The target is a phage tail assembly chaperone-like domain-containing protein from Pseudomonas: MTEIILFSPSTCGAYLPDVHELDIPDDVVPVFLRNWEALLNELATTPKKIGAGPDGQPILVEPPPFDRATLQSIGLEWRNAQLASTDTLVARHRDELEGSGLTTLTAVQYSDLQMYRQQLRQWPQREEFPSIQYRPQLPDWLSERT

The starting binder is an antibody Fv with heavy and light variable domains: VH: QVQLQESGPGLVKPSETLSLTCTVSGFSISNYFNHWVRQAPGKGLEWLGVIYPSGYAYYNTPFTSRLTISVDTSKNQFSLKLSSVTAADTAVYYCARIKILALSHWGQGTLVTVSS VL: EIVLTQSPDFQSVTPKEKVTITCRASQSVEIFLHWYQQKPDQSPKLLIKHASKLESGIPSRFSGSGSGTDFTLTINSLEAEDAATYYCQQSLDARSTFGQGTKLEIK

This is the structural model for those sequences.
Amino acid sequence: MTEIILFSPSTCGAYLPDVHELDIPDDVVPVFLRNWEALLNELATTPKKIGAGPDGQPILVEPPPFDRATLQSIGLEWRNAQLASTDTLVARHRDELEGSGLTTLTAVQYSDLQMYRQQLRQWPQREEFPSIQYRPQLPDWLSERT
Amino acid sequence: QVQLQESGPGLVKPSETLSLTCTVSGFSISNYFNHWVRQAPGKGLEWLGVIYPSGYAYYNTPFTSRLTISVDTSKNQFSLKLSSVTAADTAVYYCARIKILALSHWGQGTLVTVSS
Amino acid sequence: EIVLTQSPDFQSVTPKEKVTITCRASQSVEIFLHWYQQKPDQSPKLLIKHASKLESGIPSRFSGSGSGTDFTLTINSLEAEDAATYYCQQSLDARSTFGQGTKLEIK
């Protein structure tokens, strides 16, 4: 029965009490599972991260600010993910045209999708990159489609 | 090689302050929690307190008004001060280091006698 | 405060015999109970950590068992050098506590 987890102030990680074959840091402190779960639930609603309090117990702390290179990397990862997530819609539309001709997307929707993807390809070259407020806008129908 | 060594006066007068230092080698005290334990002659082990690298400390309840534990990370030392001592505070004082919640390494101990 | 009560306080023992010492906690300490050996004029020495794990360099005749509130230290074939006082200690609470001790003497 595991009502306790072990928290390391130096790594800010959680470890199970089974000490065999684990690299459990020497500085761990016991934390009741219910308190740990409450902390994780709070974490899900904030940009904070887990840090260590003065007595070694886990607390939520403000994350460090990102530098410019990190913001640019995040922006590129977002753009690439948007292109990847829409690749399947493009491929499906083309397959449907070649098959039965009955398509899931309308011609207008497909045109909107292609325009969005063009904006994504050009985004890293825009003067506003990597500002989140200027990211290419997702077509409304695409968010509804999930 | 991990080592802990207690030092300080072996004789303290009643009502004065007992002051001990634990000097450690083989590890940095900024990475570990360190403890003080004492043992009166012929008696069992009595836990006194723990010091965290942050300087935060927990004390055994009867000692909260008289006991201060502190850390000096630059000297790799932590210290104990016990004020208003009486003959009941005569004991061997040990410093010890925790490893995964167990007191894995102990100093040799130093006898402090409270006598007028 | 978590109180640890050891039994027996004293035991006179014969070499080669099996010896059992118990420690009872006033509330659950999970597996965070440890056993120490102390010989006269020496510092305590960690024997068993986390209820049952033998510390490096400790003879295999020593073993520990238990979880929650009831714990046992066993010496399977007592040797004369095992005459000492044995303490249990809990570390679940930041304010750690020790049992009162069990003294083993050779008959």

Residues are numbered sequentially along each chain, without an antibody numbering scheme. Every structure and outcome here comes from computation, and none has been measured.

The site has two kinds of surface. The target's strands present hydrophobic residues, including Ile4, Leu6, Val29 and Pro30, while its loops carry acids such as Glu3, Asp26, Asp27 and Asp55. At the start, the light chain covers the area around target Ile4, CDR-H1 and CDR-H3 meet the stretch from Ile24 to Pro30, and CDR-H2 rests on Pro54 and Asp55. Each round mutates the best design so far, the incumbent, and is judged against it.

## Round 1: heavy L101F

Heavy Leu101, in CDR-H3, rests against target Pro30, and L101F replaces it with an aromatic ring. The mutation is predicted to be damaging, so the starting design stays. The variant cannot be placed on the target with confidence, which leaves the cause uncertain. Phenylalanine may be too bulky or rigid for the space that leucine fills.

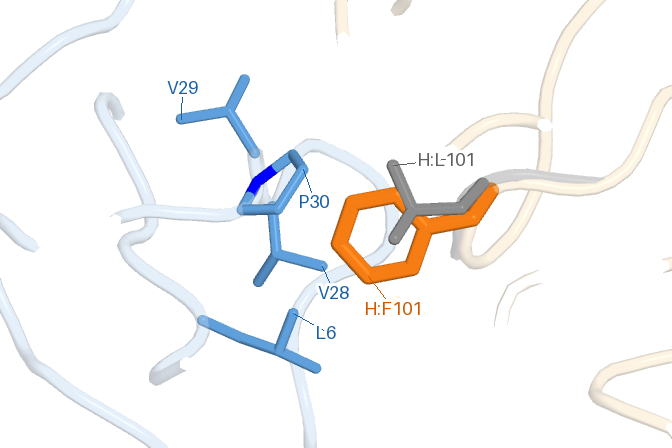
Heavy L101F laid onto the earlier pose, with the old side chain gray, the new one orange and target Leu6, Val28, Val29 and Pro30 blue. Throughout, dashed lines are the polar contacts of just the one model drawn; the text counts only contacts that most of the models share.

## Round 2: heavy F33H

In CDR-H1, F33H changes heavy Phe33, which contacts target Val29. This is predicted to be advantageous, and the variant becomes the incumbent.

Heavy His33 sits against target Asp27 instead. Nearby, heavy Arg97 gains a salt bridge to target Asp26 and heavy Ile100 reaches target Val28, although heavy Tyr32 loses its hydrogen bond to Asp26. A polar ring probably suits the edge of this acidic loop better than a purely hydrophobic one.

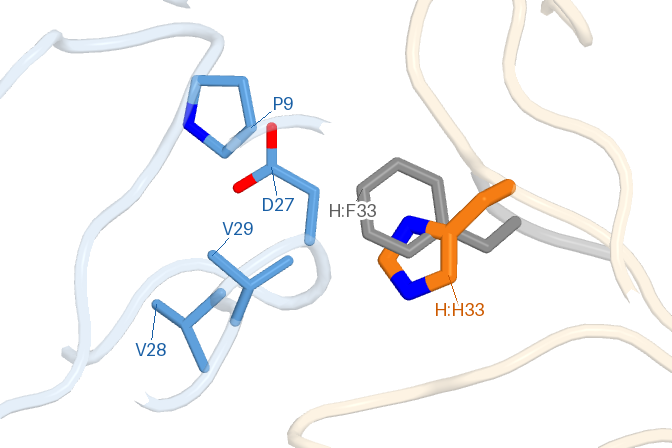
Heavy F33H with target Pro9, Asp27, Val28 and Val29.

## Round 3: heavy I98Q, light E30Y

Heavy I98Q alters a CDR-H3 residue that grazes target Asp26, and light E30Y alters a CDR-L1 residue lying against target Ile4. Together they are predicted to be advantageous, and both carry forward.

Light Tyr30 hydrogen-bonds to target Glu3 and lies against Glu3, Ile4 and the target's Phe32. Heavy Gln98 only brushes target Asp26 and Val28. Heavy Tyr32 recovers its hydrogen bond, while the contacts just gained by heavy Arg97 and Ile100 disappear and light Leu92 eases away from target Ile4. The tyrosine plausibly helps by covering hydrophobic surface and removing a negative charge near target Glu3, but neither mutation is tested alone.

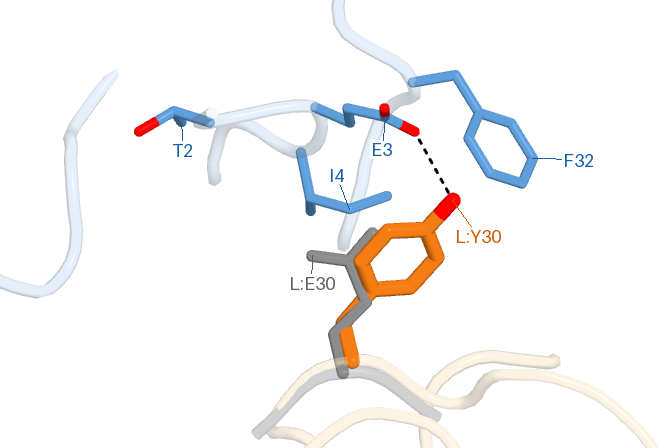
Light E30Y with target Thr2, Glu3, Ile4 and Phe32.

## Round 4: heavy H33Y, S54D, I100K, light L92D

Heavy H33Y changes the histidine on target Asp27, and heavy S54D changes a serine that hydrogen-bonds to the backbone of target Pro54. Heavy I100K replaces an isoleucine that contacts target Ile24 and Asp26 and shares a backbone hydrogen bond with the latter. Light L92D replaces a leucine lightly touching target Ile4 and Pro30.

The set is predicted to be severely damaging and is dropped. No reliable binding pose emerges. Adding acids near an acidic target and putting charges at hydrophobic contacts could both be costly, though the blame cannot be divided.

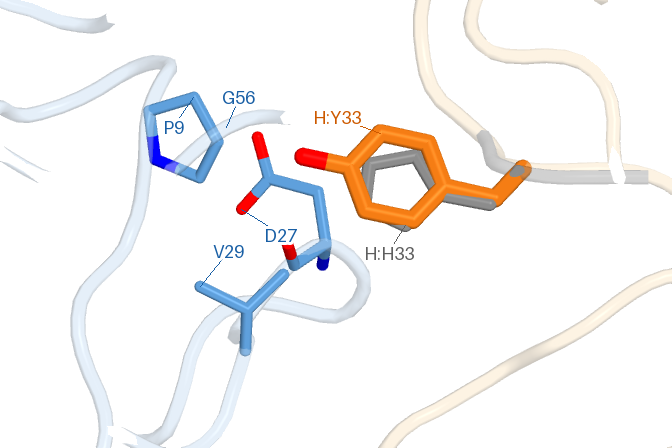
Heavy H33Y laid onto the earlier pose, with target Pro9, Asp27, Val29 and Gly56.

## Round 5: heavy H33Y

Now H33Y comes alone, replacing the heavy-chain histidine beside target Asp27. It is predicted to be advantageous and joins the incumbent.

Heavy Tyr33 hydrogen-bonds to the backbone of target Asp27 and contacts both Asp27 and Val29, while light Leu92 settles back onto target Ile4. Tyrosine seems to combine phenylalanine's hydrophobic reach with a useful polar group. The result also suggests that the trouble in round 4 involves the other mutations.

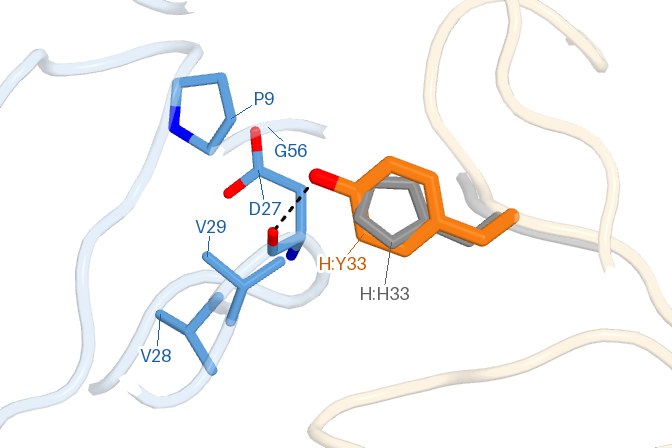
Heavy H33Y with target Pro9, Asp27, Val28, Val29 and Gly56.

## Round 6: heavy Y52F, P53I

In CDR-H2, Y52F removes the hydroxyl from heavy Tyr52, which leans on target Asp55, and P53I replaces a proline with no stable target contact. The pair is predicted to be tolerated, with no clear gain, so the incumbent stands.

Heavy Phe52 keeps the Asp55 contact, suggesting that the ring is enough, and heavy Ile53 just grazes target Asp27. Heavy Tyr56 loses its packing against target Asp55, as does light Leu92 against target Ile4.

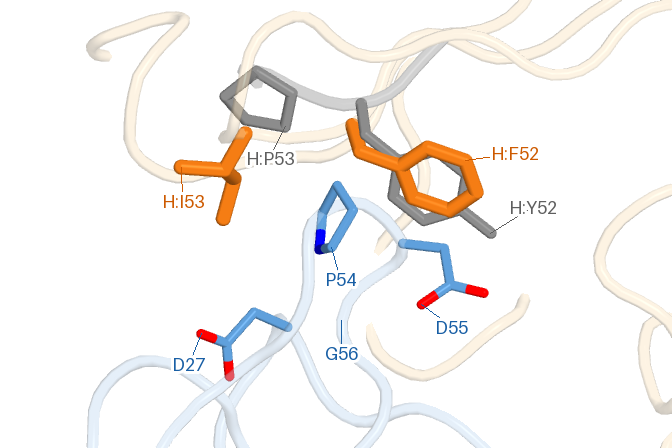
Heavy Y52F and P53I with target Asp27, Pro54, Asp55 and Gly56.

## Round 7: heavy Y33F, Y52D, Y56N, light Y30E

Four tyrosines change at once. Heavy Y33F affects the one on target Asp27 and Val29, heavy Y52D the one on Asp55, and heavy Y56N the one on Pro54 and Asp55. Light Y30E restores glutamate beside target Ile4 and Phe32.

This combination is predicted to be heavily damaging, and the incumbent remains. With no trustworthy pose, any explanation is tentative, but the variant gives up aromatic surface and a hydrogen-bonding hydroxyl while bringing acids toward target Asp55 and Glu3.

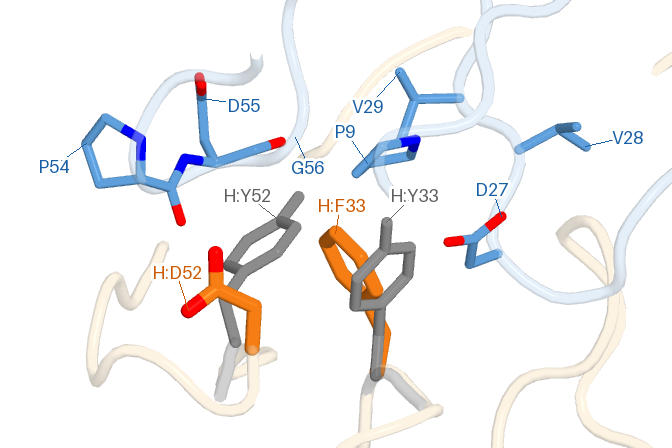
Heavy Y33F and Y52D laid onto the earlier pose, with target Pro9, Asp27 to Val29 and Pro54 to Gly56.

## Round 8: heavy Y58T, light I31E

Heavy Y58T shortens a CDR-H2 tyrosine that touches and hydrogen-bonds to target Asp55. Light I31E changes a CDR-L1 residue in faint contact with target Pro17. The mutations are predicted to be tolerated, about level with the incumbent, and are not kept. Heavy Thr58 has no lasting contact, while light Glu31 still skims Pro17. The hydrogen bond from heavy Tyr58 appears dispensable.

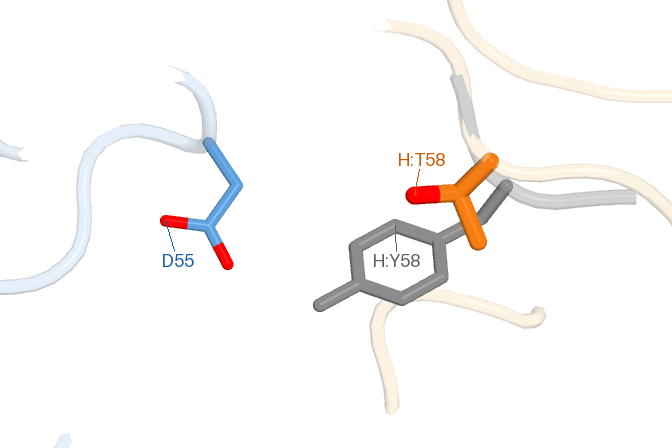
Heavy Y58T with target Asp55.

## Round 9: heavy P53I

P53I returns by itself, at a heavy-chain proline that makes no regular contact with the target. Here it is predicted to be damaging and is discarded. Heavy Ile53 finds no steady partner either, so the contacts do not explain the result. Set beside round 6, it suggests that the effect depends on neighboring residues.

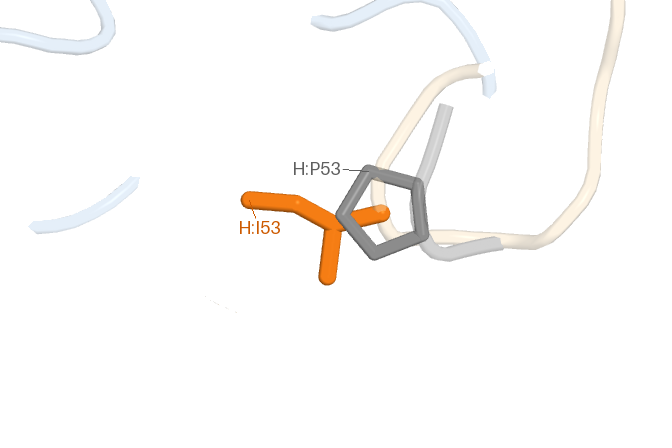
Heavy P53I, with no target residue close enough to draw.

## Round 10: heavy K99R, light S91H

Heavy K99R swaps the CDR-H3 lysine against target Asp26 for another basic residue. Light S91H enlarges a CDR-L3 serine that only just reaches target Pro30. The pair is predicted to be strongly damaging, and neither is kept.

Heavy Arg99 forms a salt bridge with target Asp26, and light His91 remains in slight contact with Pro30, so the contacts offer no explanation. Either larger side chain might disturb the packing of the antibody's own loops.

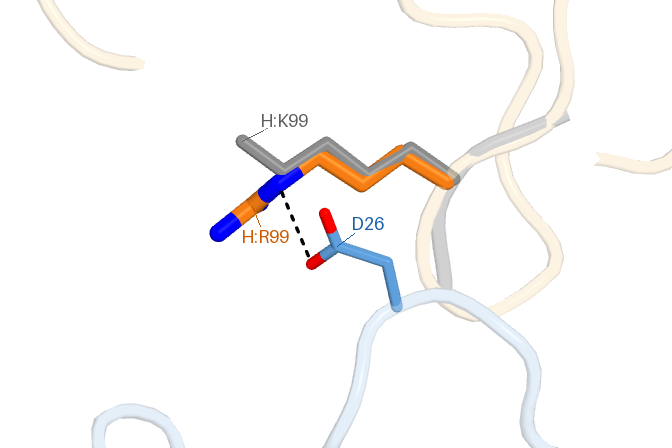
Heavy K99R with target Asp26.

## Round 11: heavy N31K, N34L, G55R, Y58E

N31K and N34L fall in CDR-H1, and G55R and Y58E in CDR-H2. Heavy Asn31 brushes target Asp27, heavy Asn34 and Gly55 have no stable contact, and heavy Tyr58 hydrogen-bonds to target Asp55. Taken together, the changes are predicted to be tolerated but neutral, leaving the incumbent in place.

Heavy Lys31 still only brushes Asp27, the other new residues make no steady contact, and light Leu92 slips off target Ile4. The added positive charges may be too peripheral to help.

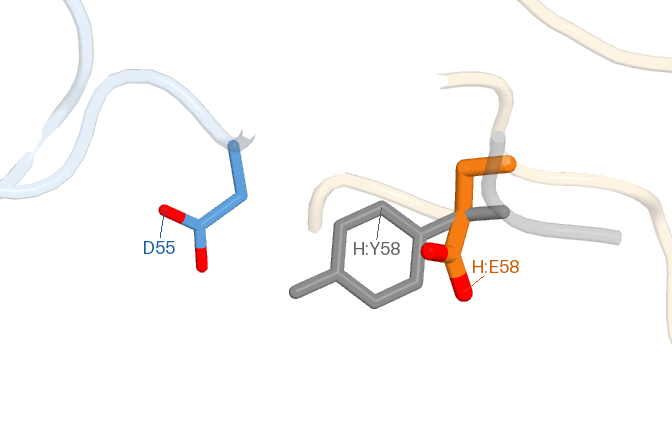
Heavy Y58E with target Asp55.

## Round 12: heavy Y56V, K99Y

Heavy Y56V replaces the ring lying across target Pro54 and Asp55, and heavy K99Y replaces the lysine on target Asp26. The result is predicted to be severely damaging, so the incumbent holds.

Heavy Val56 touches only Pro54, heavy Tyr99 contacts and hydrogen-bonds to Asp26, and light Leu92 loses its packing on target Ile4. Reduced coverage of target Asp55 and the loss of a positive charge by Asp26 are both plausible causes.

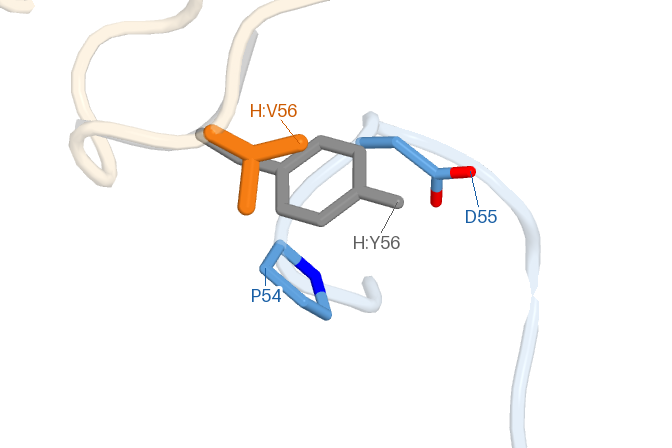
Heavy Y56V with target Pro54 and Asp55.

## Round 13: heavy Y52F

Y52F is tried alone on the heavy-chain tyrosine against target Asp55. It is predicted to be tolerated, with essentially no change, and is not adopted. Heavy Phe52 makes the same contact, so the hydroxyl probably contributes little.

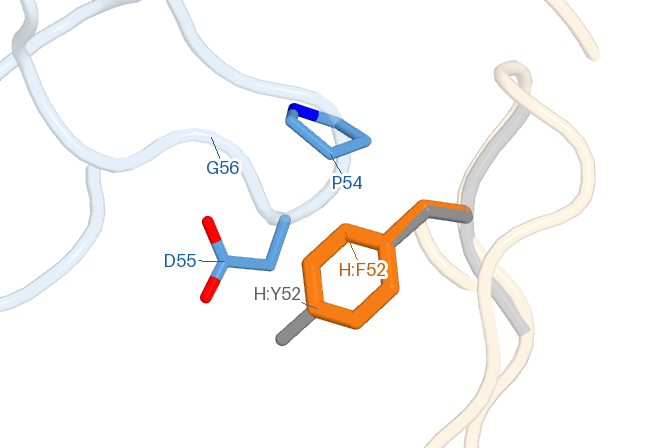
Heavy Y52F with target Pro54, Asp55 and Gly56.

## Round 14: heavy Y33H, Y52F, P53I, Y58L

Heavy Y33H restores histidine where tyrosine contacts target Asp27 and Val29. Heavy Y52F and Y58L change tyrosines on target Asp55, and heavy P53I replaces the proline that lacks a steady partner. The combination is predicted to be advantageous and becomes the incumbent.

Heavy His33 loses Val29 but keeps the packing and backbone hydrogen bond with target Asp27. Heavy Phe52 stays on target Asp55, heavy Leu58 makes no stable contact, and heavy Ile53 now rests against target Pro9. Perhaps the smaller ring at heavy position 33 lets the isoleucine reach this hydrophobic spot, which it misses in rounds 6 and 9. The credit belongs to the set as a whole.

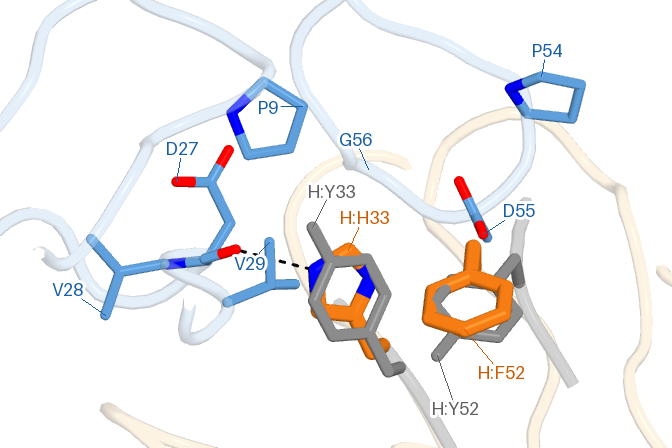
Heavy Y33H and Y52F with target Pro9, Asp27 to Val29 and Pro54 to Gly56.

## The resulting design

The round 14 variant is the best overall, predicted to be far better than the start and with a confidently modelled interface. It carries heavy F33H, Y52F, P53I, Y58L and I98Q, plus light E30Y.

Its sequence is: VH: QVQLQESGPGLVKPSETLSLTCTVSGFSISNYHNHWVRQAPGKGLEWLGVIFISGYALYNTPFTSRLTISVDTSKNQFSLKLSSVTAADTAVYYCARQKILALSHWGQGTLVTVSS VL: EIVLTQSPDFQSVTPKEKVTITCRASQSVYIFLHWYQQKPDQSPKLLIKHASKLESGIPSRFSGSGSGTDFTLTINSLEAEDAATYYCQQSLDARSTFGQGTKLEIK

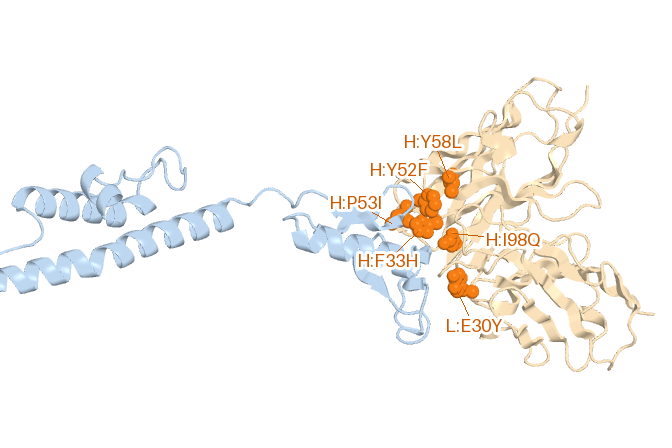
The whole final complex, with the target pale blue, the binder pale orange and side chains that differ from the start as orange spheres.

## What this target wants

At the target's Asp26 and Asp27, the predictions favor a polar ring, histidine or tyrosine, at heavy position 33. Beside it, heavy Tyr32, Lys99 and Ile100 hold Asp26, and heavy Leu101 covers target Val29 and Pro30. Around target Ile4, they favor aromatic and hydrophobic side chains: light Tyr30, Phe32 and Leu92, with the tyrosine also hydrogen-bonding to target Glu3. Light Lys53 adds a salt bridge to target Glu21, though no mutation tests its value.

At target Pro54 and Asp55, the favored design keeps rings at heavy positions 52 and 56 and a hydrogen bond from heavy Ser54. Heavy position 58 appears permissive, while heavy Ile53 is favored only in the combination that brings it to target Pro9.

The predictions argue against phenylalanine at heavy position 101, and against sets of mutations that trade hydrophobic or aromatic contacts for charges, especially acids. Both variants that replace heavy Lys99 fare much worse despite a new polar bond, although each carries a second mutation, so lysine is the safer choice there.